Nanobody edits against a Bacteroidales single-stranded DNA-binding protein

The site on this Bacteroidales single-stranded DNA-binding protein posed a problem of mixed chemistry. Aromatic and aliphatic side chains lay among lysines, arginines and acids on its strands and loops, so a binder had to cover nonpolar surface while accommodating charges of both signs. All structures and outcomes below were computed, and none was checked by experiment.

Target sequence: MENWVNKVELRGNVGFDPKLISLEDGGSFIRFSLATNETFKNRKGELHEETVWHNIIAWNGKNIPDFSQIKKGSYLHVTGRIKSVQYQTKSGTERHTYEIIAVSIKLLDRESLE

Starting nanobody: QVQLQESGGGLVQPGGSLRLSCAASGFTGPTDLWRWYRQAPGEEREFVAFIIDFIPKTNYADSVKGRFTISRDNGKNTLYLQMNSLKPEDTAVYFCVAYTLDSSDSWGQGTQVTVSS

Co-folded model of the target and the binder:
Amino acid sequence: MENWVNKVELRGNVGFDPKLISLEDGGSFIRFSLATNETFKNRKGELHEETVWHNIIAWNGKNIPDFSQIKKGSYLHVTGRIKSVQYQTKSGTERHTYEIIAVSIKLLDRESLE
Amino acid sequence: QVQLQESGGGLVQPGGSLRLSCAASGFTGPTDLWRWYRQAPGEEREFVAFIIDFIPKTNYADSVKGRFTISRDNGKNTLYLQMNSLKPEDTAVYFCVAYTLDSSDSWGQGTQVTVSS
Repeated sequence: MENWVNKVELRGNVGFDPKLISLEDGGSFIRFSLATNETFKNRKGELHEETVWHNIIAWNGKNIPDFSQIKKGSYLHVTGRIKSVQYQTKSGTERHTYEIIAVSIKLLDRESLE
Repeated sequence: QVQLQESGGGLVQPGGSLRLSCAASGFTGPTDLWRWYRQAPGEEREFVAFIIDFIPKTNYADSVKGRFTISRDNGKNTLYLQMNSLKPEDTAVYFCVAYTLDSSDSWGQGTQVTVSS
């Protein structure tokens, strides 16, 4: 039993068209952005809406739908883990961000009541 | 715009070694995948190796397996190819390719490797 937890649960819509990558060993993965839309009130009681974009990466696997079903606008439920990543810009500045490595993805029907 | 610059190619005798480097700049996000390809005169471009950035996974073409090692320097946006036990059939121009969310097919200009006695 681990003394740690790394789990993310997200529900939202795919942004731009996903990128599908096939590898020479027969593996494949898909990468896409997922938007979650949240509302809140500020100190003045004004309603604000915040969209947060999440970078999702998923290997092909049993809990991941056929990649062809994941398209711009798809409504998804995603569980996975956070991976911290670093890269260098052209000026040599180190940048930090994160990616979500999906463990499961469910394609959801849009609710007519929403 | 992502820019890739290969280096480290040259003339080497059979059985020798070379280490190729690929320096990258201009990224606006993390890379997902890096590949080495090569192209010999009169032949189509052929896969050599890949490395995945988000999990510890590498793969090699059968023709280089056991002789070549792909690796990354996480702090320097640099890709490497260590080539040992070189053979005349390894003679080619070697290209690196980097893949990001917003730039899927950034290629370098290539570096020539010639294995000849």

Residues are numbered sequentially along each chain, without an antibody numbering scheme. Every edit was made in the binder, on the best design so far.

1. The edits G29A and L33M in CDR1, with F54V in CDR2, were predicted to destabilize the complex greatly. Binder F54 had lain against target F29, I57, W59, K83 and I101, whereas valine kept only I57. Methionine held target L23 but lost F29, and alanine changed little. Reduced nonpolar coverage was a likely cause, and the starting design was kept.

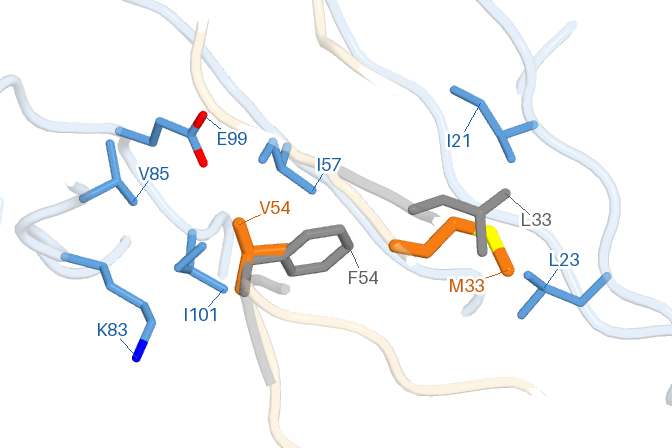
F54V and L33M are shown near target L23, I57 and I101, with old side chains gray, new ones orange and target residues blue. Dashes in these pictures mark polar contacts in a single prediction; the description keeps to bonds found in a majority of the models.

2. P56W in CDR2 left the prediction essentially unchanged and was not retained. Tryptophan reached target R81 where proline had made no lasting contact, but binder D32 stopped resting against target R31. Added contact did not guarantee a gain.

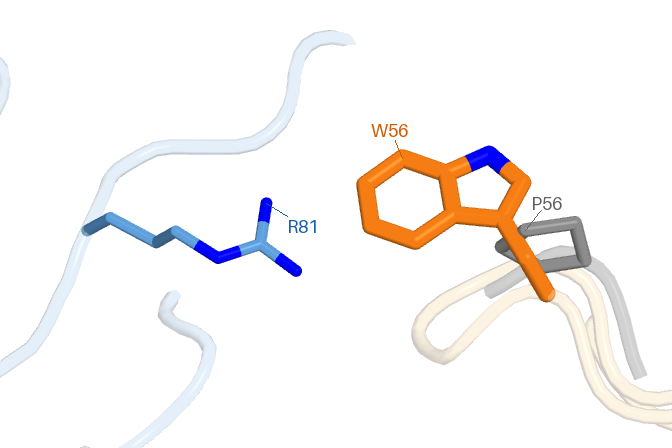
P56W is shown beside target R81.

3. Together, G26D, F54G and Y99F came out behind in the prediction. Aspartate met target K90, and the CDR3 phenylalanine met target K19 and I21. Glycine formed a backbone hydrogen bond to target R81 but gave up the ring's nonpolar contacts, while binder T28 lost its bond to target Y87. These losses apparently outweighed the additions.

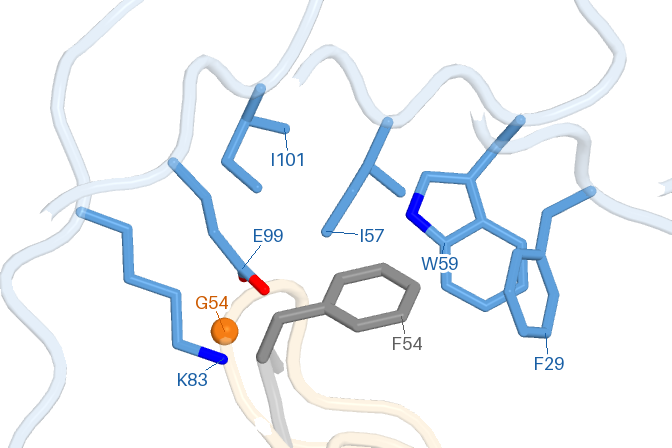
F54G is shown with target F29, I57, W59 and I101.

4. S104D in CDR3 was computed to be neutral and was set aside. Serine had only grazed target K19, and aspartate found no stable partner despite carrying the charge opposite to that lysine's.

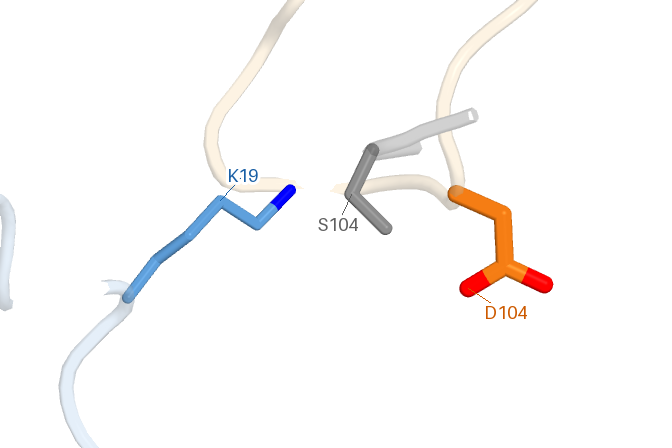
S104D is shown near target K19.

5. With F50I, I52Y and F54Y, all in CDR2, the modelled interaction got much weaker. The original residues had covered the patch around target L23, F29 and W59. The variant could not be placed reliably on the target, so no particular contact explained the loss.

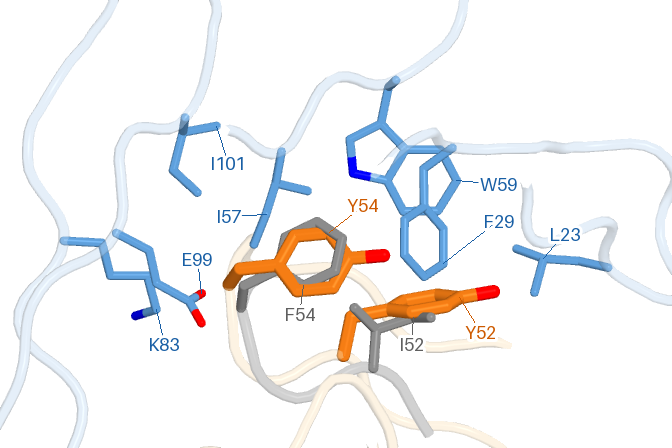
F54Y and I52Y are shown with target L23, F29, I57 and W59.

6. The combination of K57Y, L101W and S104G was predicted to stabilize the complex and became the best design so far. In CDR2, tyrosine replaced a salt bridge to target D25 with a hydrogen bond and stayed against target W59. In CDR3, leucine had met only target R31, while tryptophan also reached K19, F32 and S33; glycine had no partner. Broad rings plausibly suited these long and aromatic side chains, though no edit was isolated.

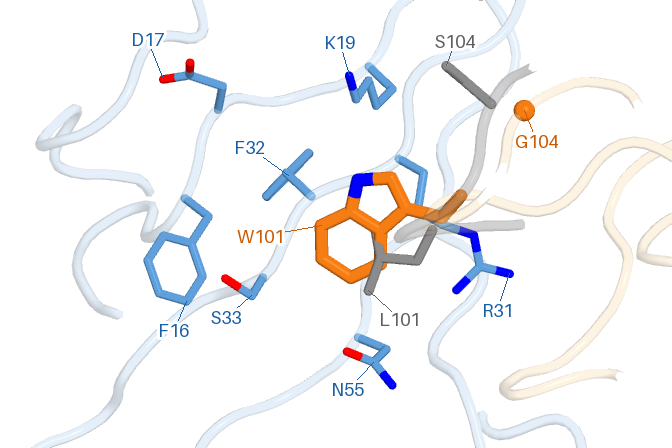
L101W and S104G are shown with target K19, R31, F32 and S33.

7. R35K, D53A and F54Y were computed to be unfavorable as a set. The CDR1 lysine kept the salt bridge to target E24 but lacked arginine's hydrogen bond to the target S22 backbone. Tyrosine bonded to target R31 and E99 while leaving F29 and W59, so its hydroxyl may have drawn the ring off the aromatic patch. Alanine lost only a marginal contact with target K83.

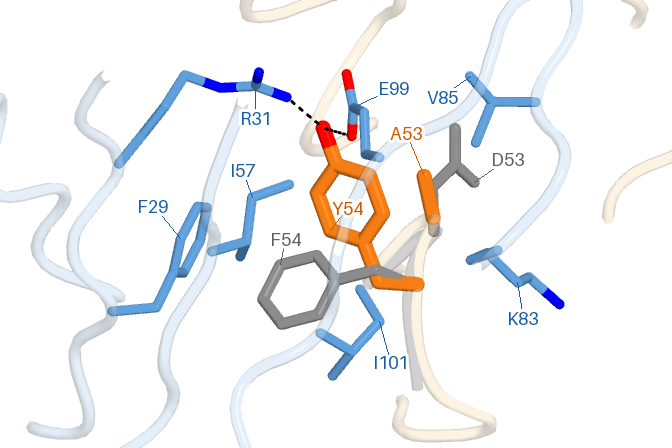
F54Y and D53A are shown with target F29, R31, K83 and E99.

8. The variant carrying P30D, F50H and F54G fell far behind in the prediction, and its binding geometry was too uncertain to interpret. Binder P30 had rested on target V85, Y87 and T97, and both phenylalanines had covered nonpolar surface. Removing so much hydrophobic contact at once probably left too little to anchor the binder.

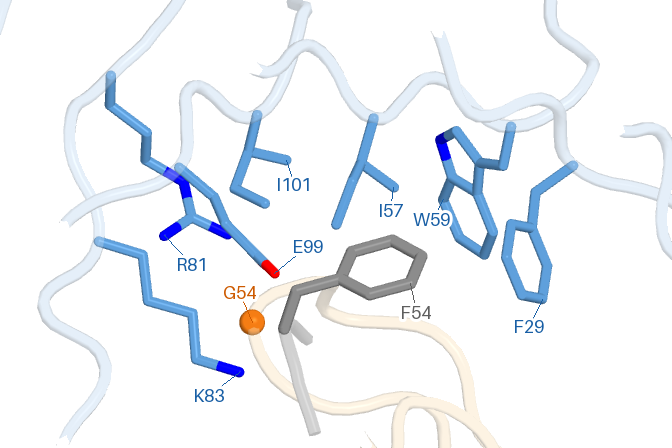
F54G is shown among target F29, I57, W59 and I101.

9. The modelled interaction weakened with the CDR2 edits D53G, Y57D and N59L. Binder Y57 and N59 had both hydrogen-bonded to target D25, and neither replacement did so. Leucine lay against target E24 and D25 without offering a donor, while aspartate scarcely reached target W59 and may have been repelled by D25. Glycine made no lasting contact.

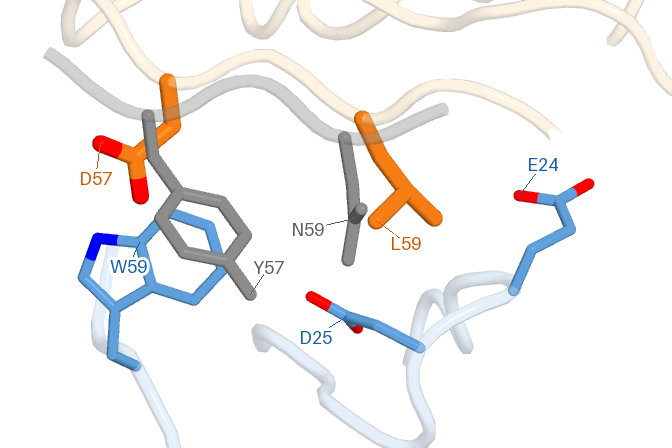
N59L and Y57D are shown with target E24, D25 and W59.

10. I55D, alone in CDR2, was computed to be favorable and was carried forward. Isoleucine had simply leaned on target W59; aspartate kept that contact and added a hydrogen bond. The indole NH can donate to a carboxylate, which probably explained the preference for a polar residue at this edge of the patch.

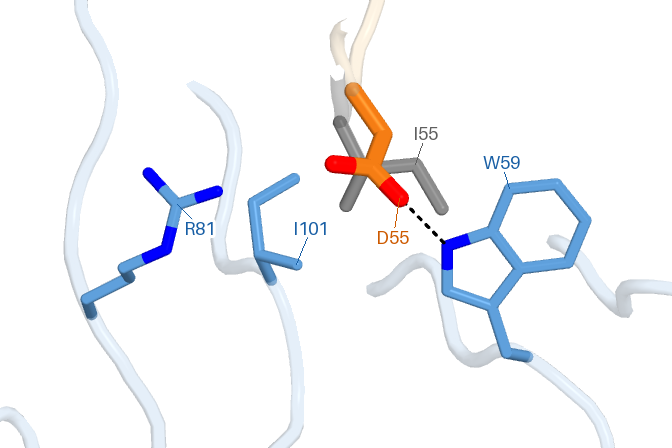
I55D is shown with target W59, R81 and I101.

11. I52V, T100N and S103G produced no appreciable change in the prediction and were not adopted. Valine added target F29 to isoleucine's contacts with L23 and W59. In CDR3, asparagine gained a backbone hydrogen bond to target R31, and glycine came just within reach of target K19. The contacts did not explain why no gain followed.

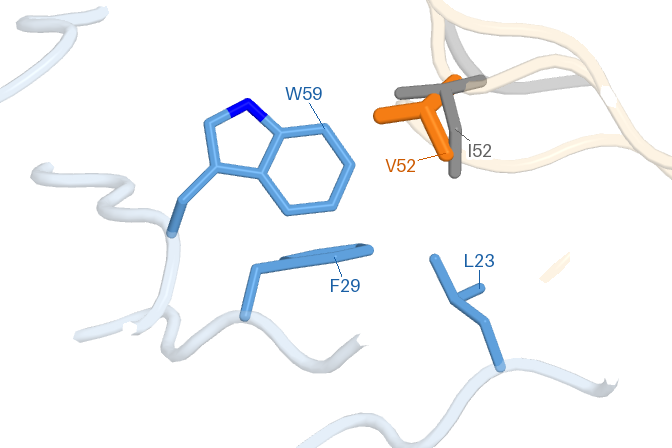
I52V is shown with target L23, F29 and W59.

12. T28Y, combined with I52V and S103G, came out ahead in the prediction and gave a new best design so far. The CDR1 tyrosine lost threonine's backbone bond to target Y87 and only skimmed Y87 and K90, while valine and glycine behaved as in variant 11. Elsewhere, binder F54 and T100 gained backbone hydrogen bonds to target K83 and K19, respectively, and binder W101 reached target N55. The comparison with variant 11 pointed to Y28 or to keeping T100, perhaps through a shift in how the loops sat.

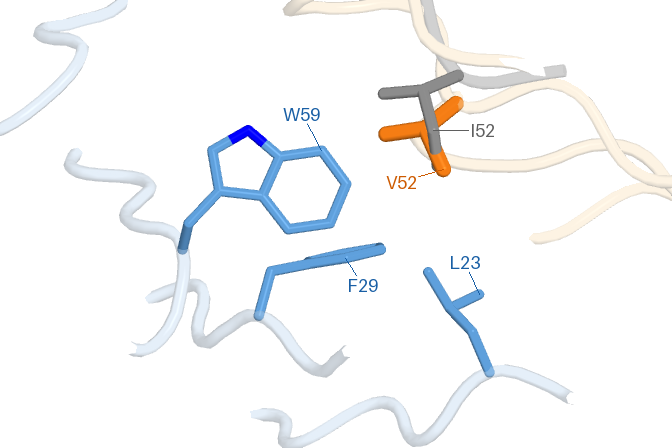
I52V is shown against target L23, F29 and W59.

13. D32H, R35Y and D55E were predicted to destabilize the complex severely. Histidine bonded to target E99 but forfeited aspartate's salt bridges to target K19 and R31. Tyrosine exchanged the salt bridge with target E24 for a bond to its backbone. Glutamate preserved the contacts with target W59, making the lost charge pairs in CDR1 the likelier cause.

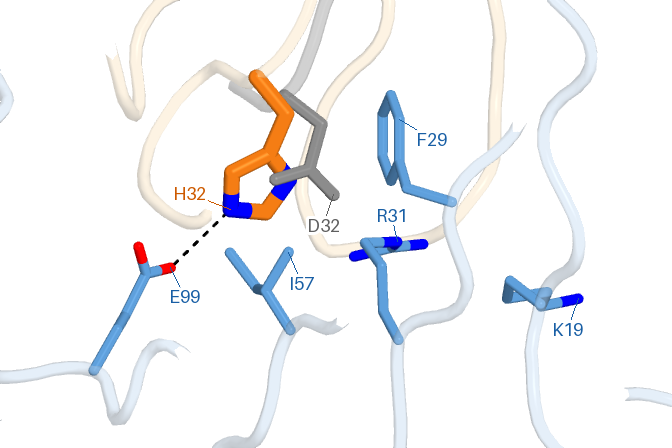
D32H is shown with target K19, F29, R31 and E99.

14. Introducing G29Y and P30S, with the reversion G103S, was computed to be unfavorable. Serine at binder position 30 only brushed target V85 and Y87, where proline had fitted closely, and tyrosine added little. The restored CDR3 serine had no partner, and the backbone bonds to target K83 and K19 disappeared. CDR1 may have depended on its glycine and proline for shape.

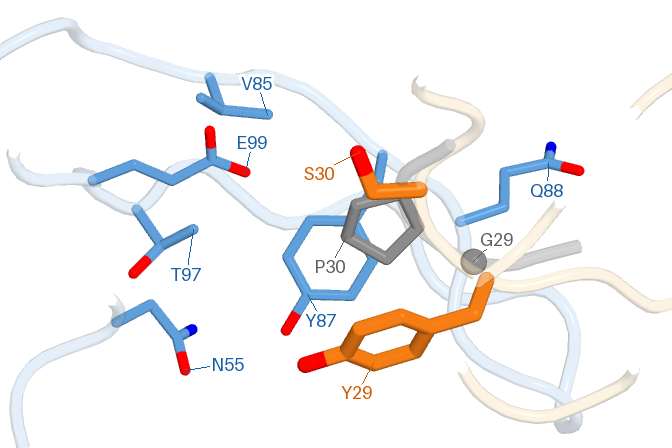
P30S and G29Y are shown with target V85, Y87 and Q88.

15. F27V, P30E and F54E made the modelled interaction far weaker. Valine stayed peripheral, and glutamate at binder position 30 lost proline's fit against target V85 and Y87. Binder E54 formed a salt bridge with target R81 but abandoned F29, I57 and W59, and binder D55 also left target W59. The new charge pair seemed a poor substitute for nonpolar coverage.

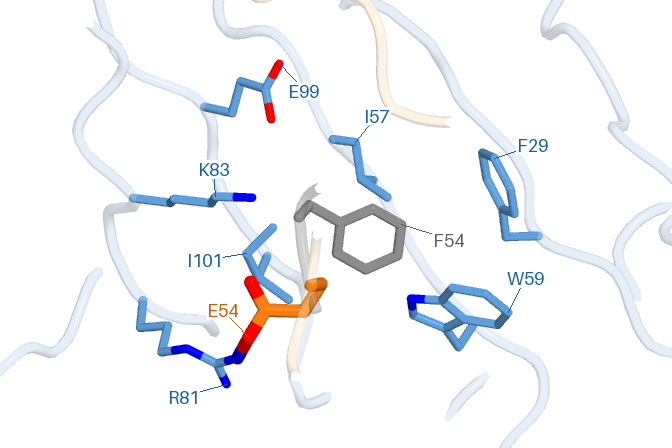
F54E is shown with target F29, I57, W59 and R81.

16. R35Y, F50M and W101I came out well behind in the prediction, by a large margin. Tyrosine again lacked the salt bridge to target E24, while methionine preserved the contacts with target L23 and D25. Binder W101 had by then spanned target R31, N55, V85, T97 and E99, of which isoleucine kept only R31. Lost charge and lost area could both have contributed.

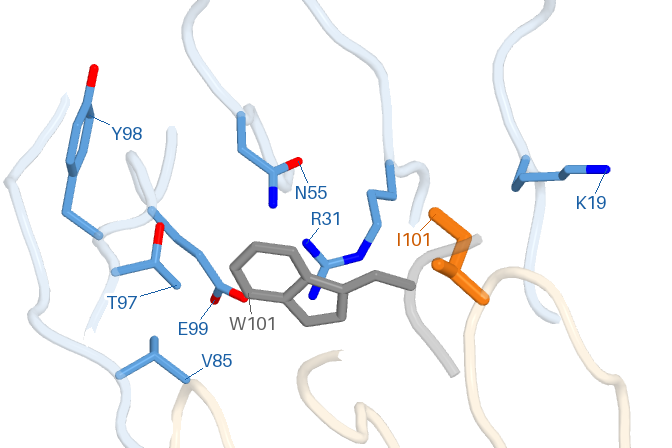
W101I is shown with target R31, N55, V85, T97 and E99.

17. P30S, D53G and W101F were predicted to destabilize the complex. Phenylalanine, like isoleucine, reached only target R31, suggesting that the size of the indole mattered beyond its aromaticity. Serine again lost proline's fit against target V85 and Y87, and glycine remained marginal at target K83.

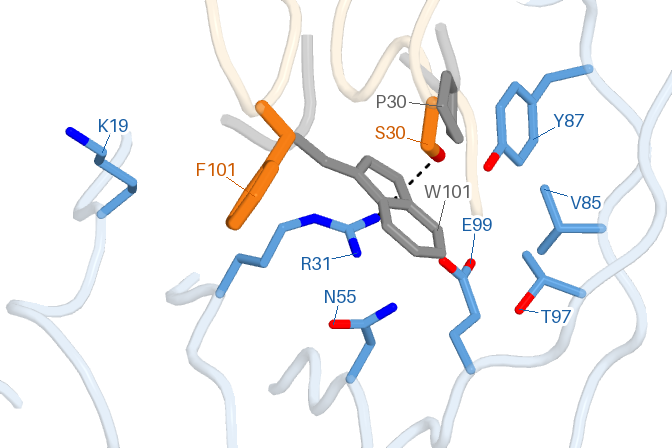
W101F and P30S are shown with target R31, N55, V85 and Y87.

The best design overall was variant 12, which carried T28Y, I52V, I55D, K57Y, L101W, S103G and S104G. Its interface was modelled with confidence, and its predicted interaction was far stronger than that of the starting nanobody.

Final nanobody: QVQLQESGGGLVQPGGSLRLSCAASGFYGPTDLWRWYRQAPGEEREFVAFIVDFDPYTNYADSVKGRFTISRDNGKNTLYLQMNSLKPEDTAVYFCVAYTWDGGDSWGQGTQVTVSS

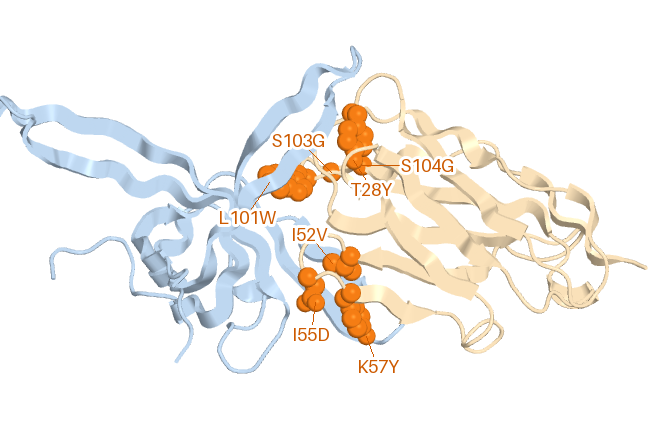
The final complex is shown with the target pale blue, the binder pale orange and the side chains that differ from the start as orange spheres.

The predictions favored nonpolar coverage bordered by matched polar groups. Binder F50, V52 and F54 covered the patch formed by target L23, F29, I57, W59 and I101. Binder P30 fitted against target V85 and Y87, and the large ring of binder W101 stretched from target R31 to E99. Around these, the favored designs paired binder D32 with target K19 and R31, and binder R35 with target E24. They also offered donors at binder positions 57 and 59 to target D25, and an acceptor at position 55 to target W59.

The predictions disfavored variants that replaced binder F54 or P30, shrank W101, removed the CDR1 charge pairs or stripped the donors facing target D25. Those changes always came with other edits, so their individual costs remained inferences. Among edits tested alone, extra bulk at binder position 56 and extra charge at 104 brought no predicted benefit, whereas aspartate at position 55 did.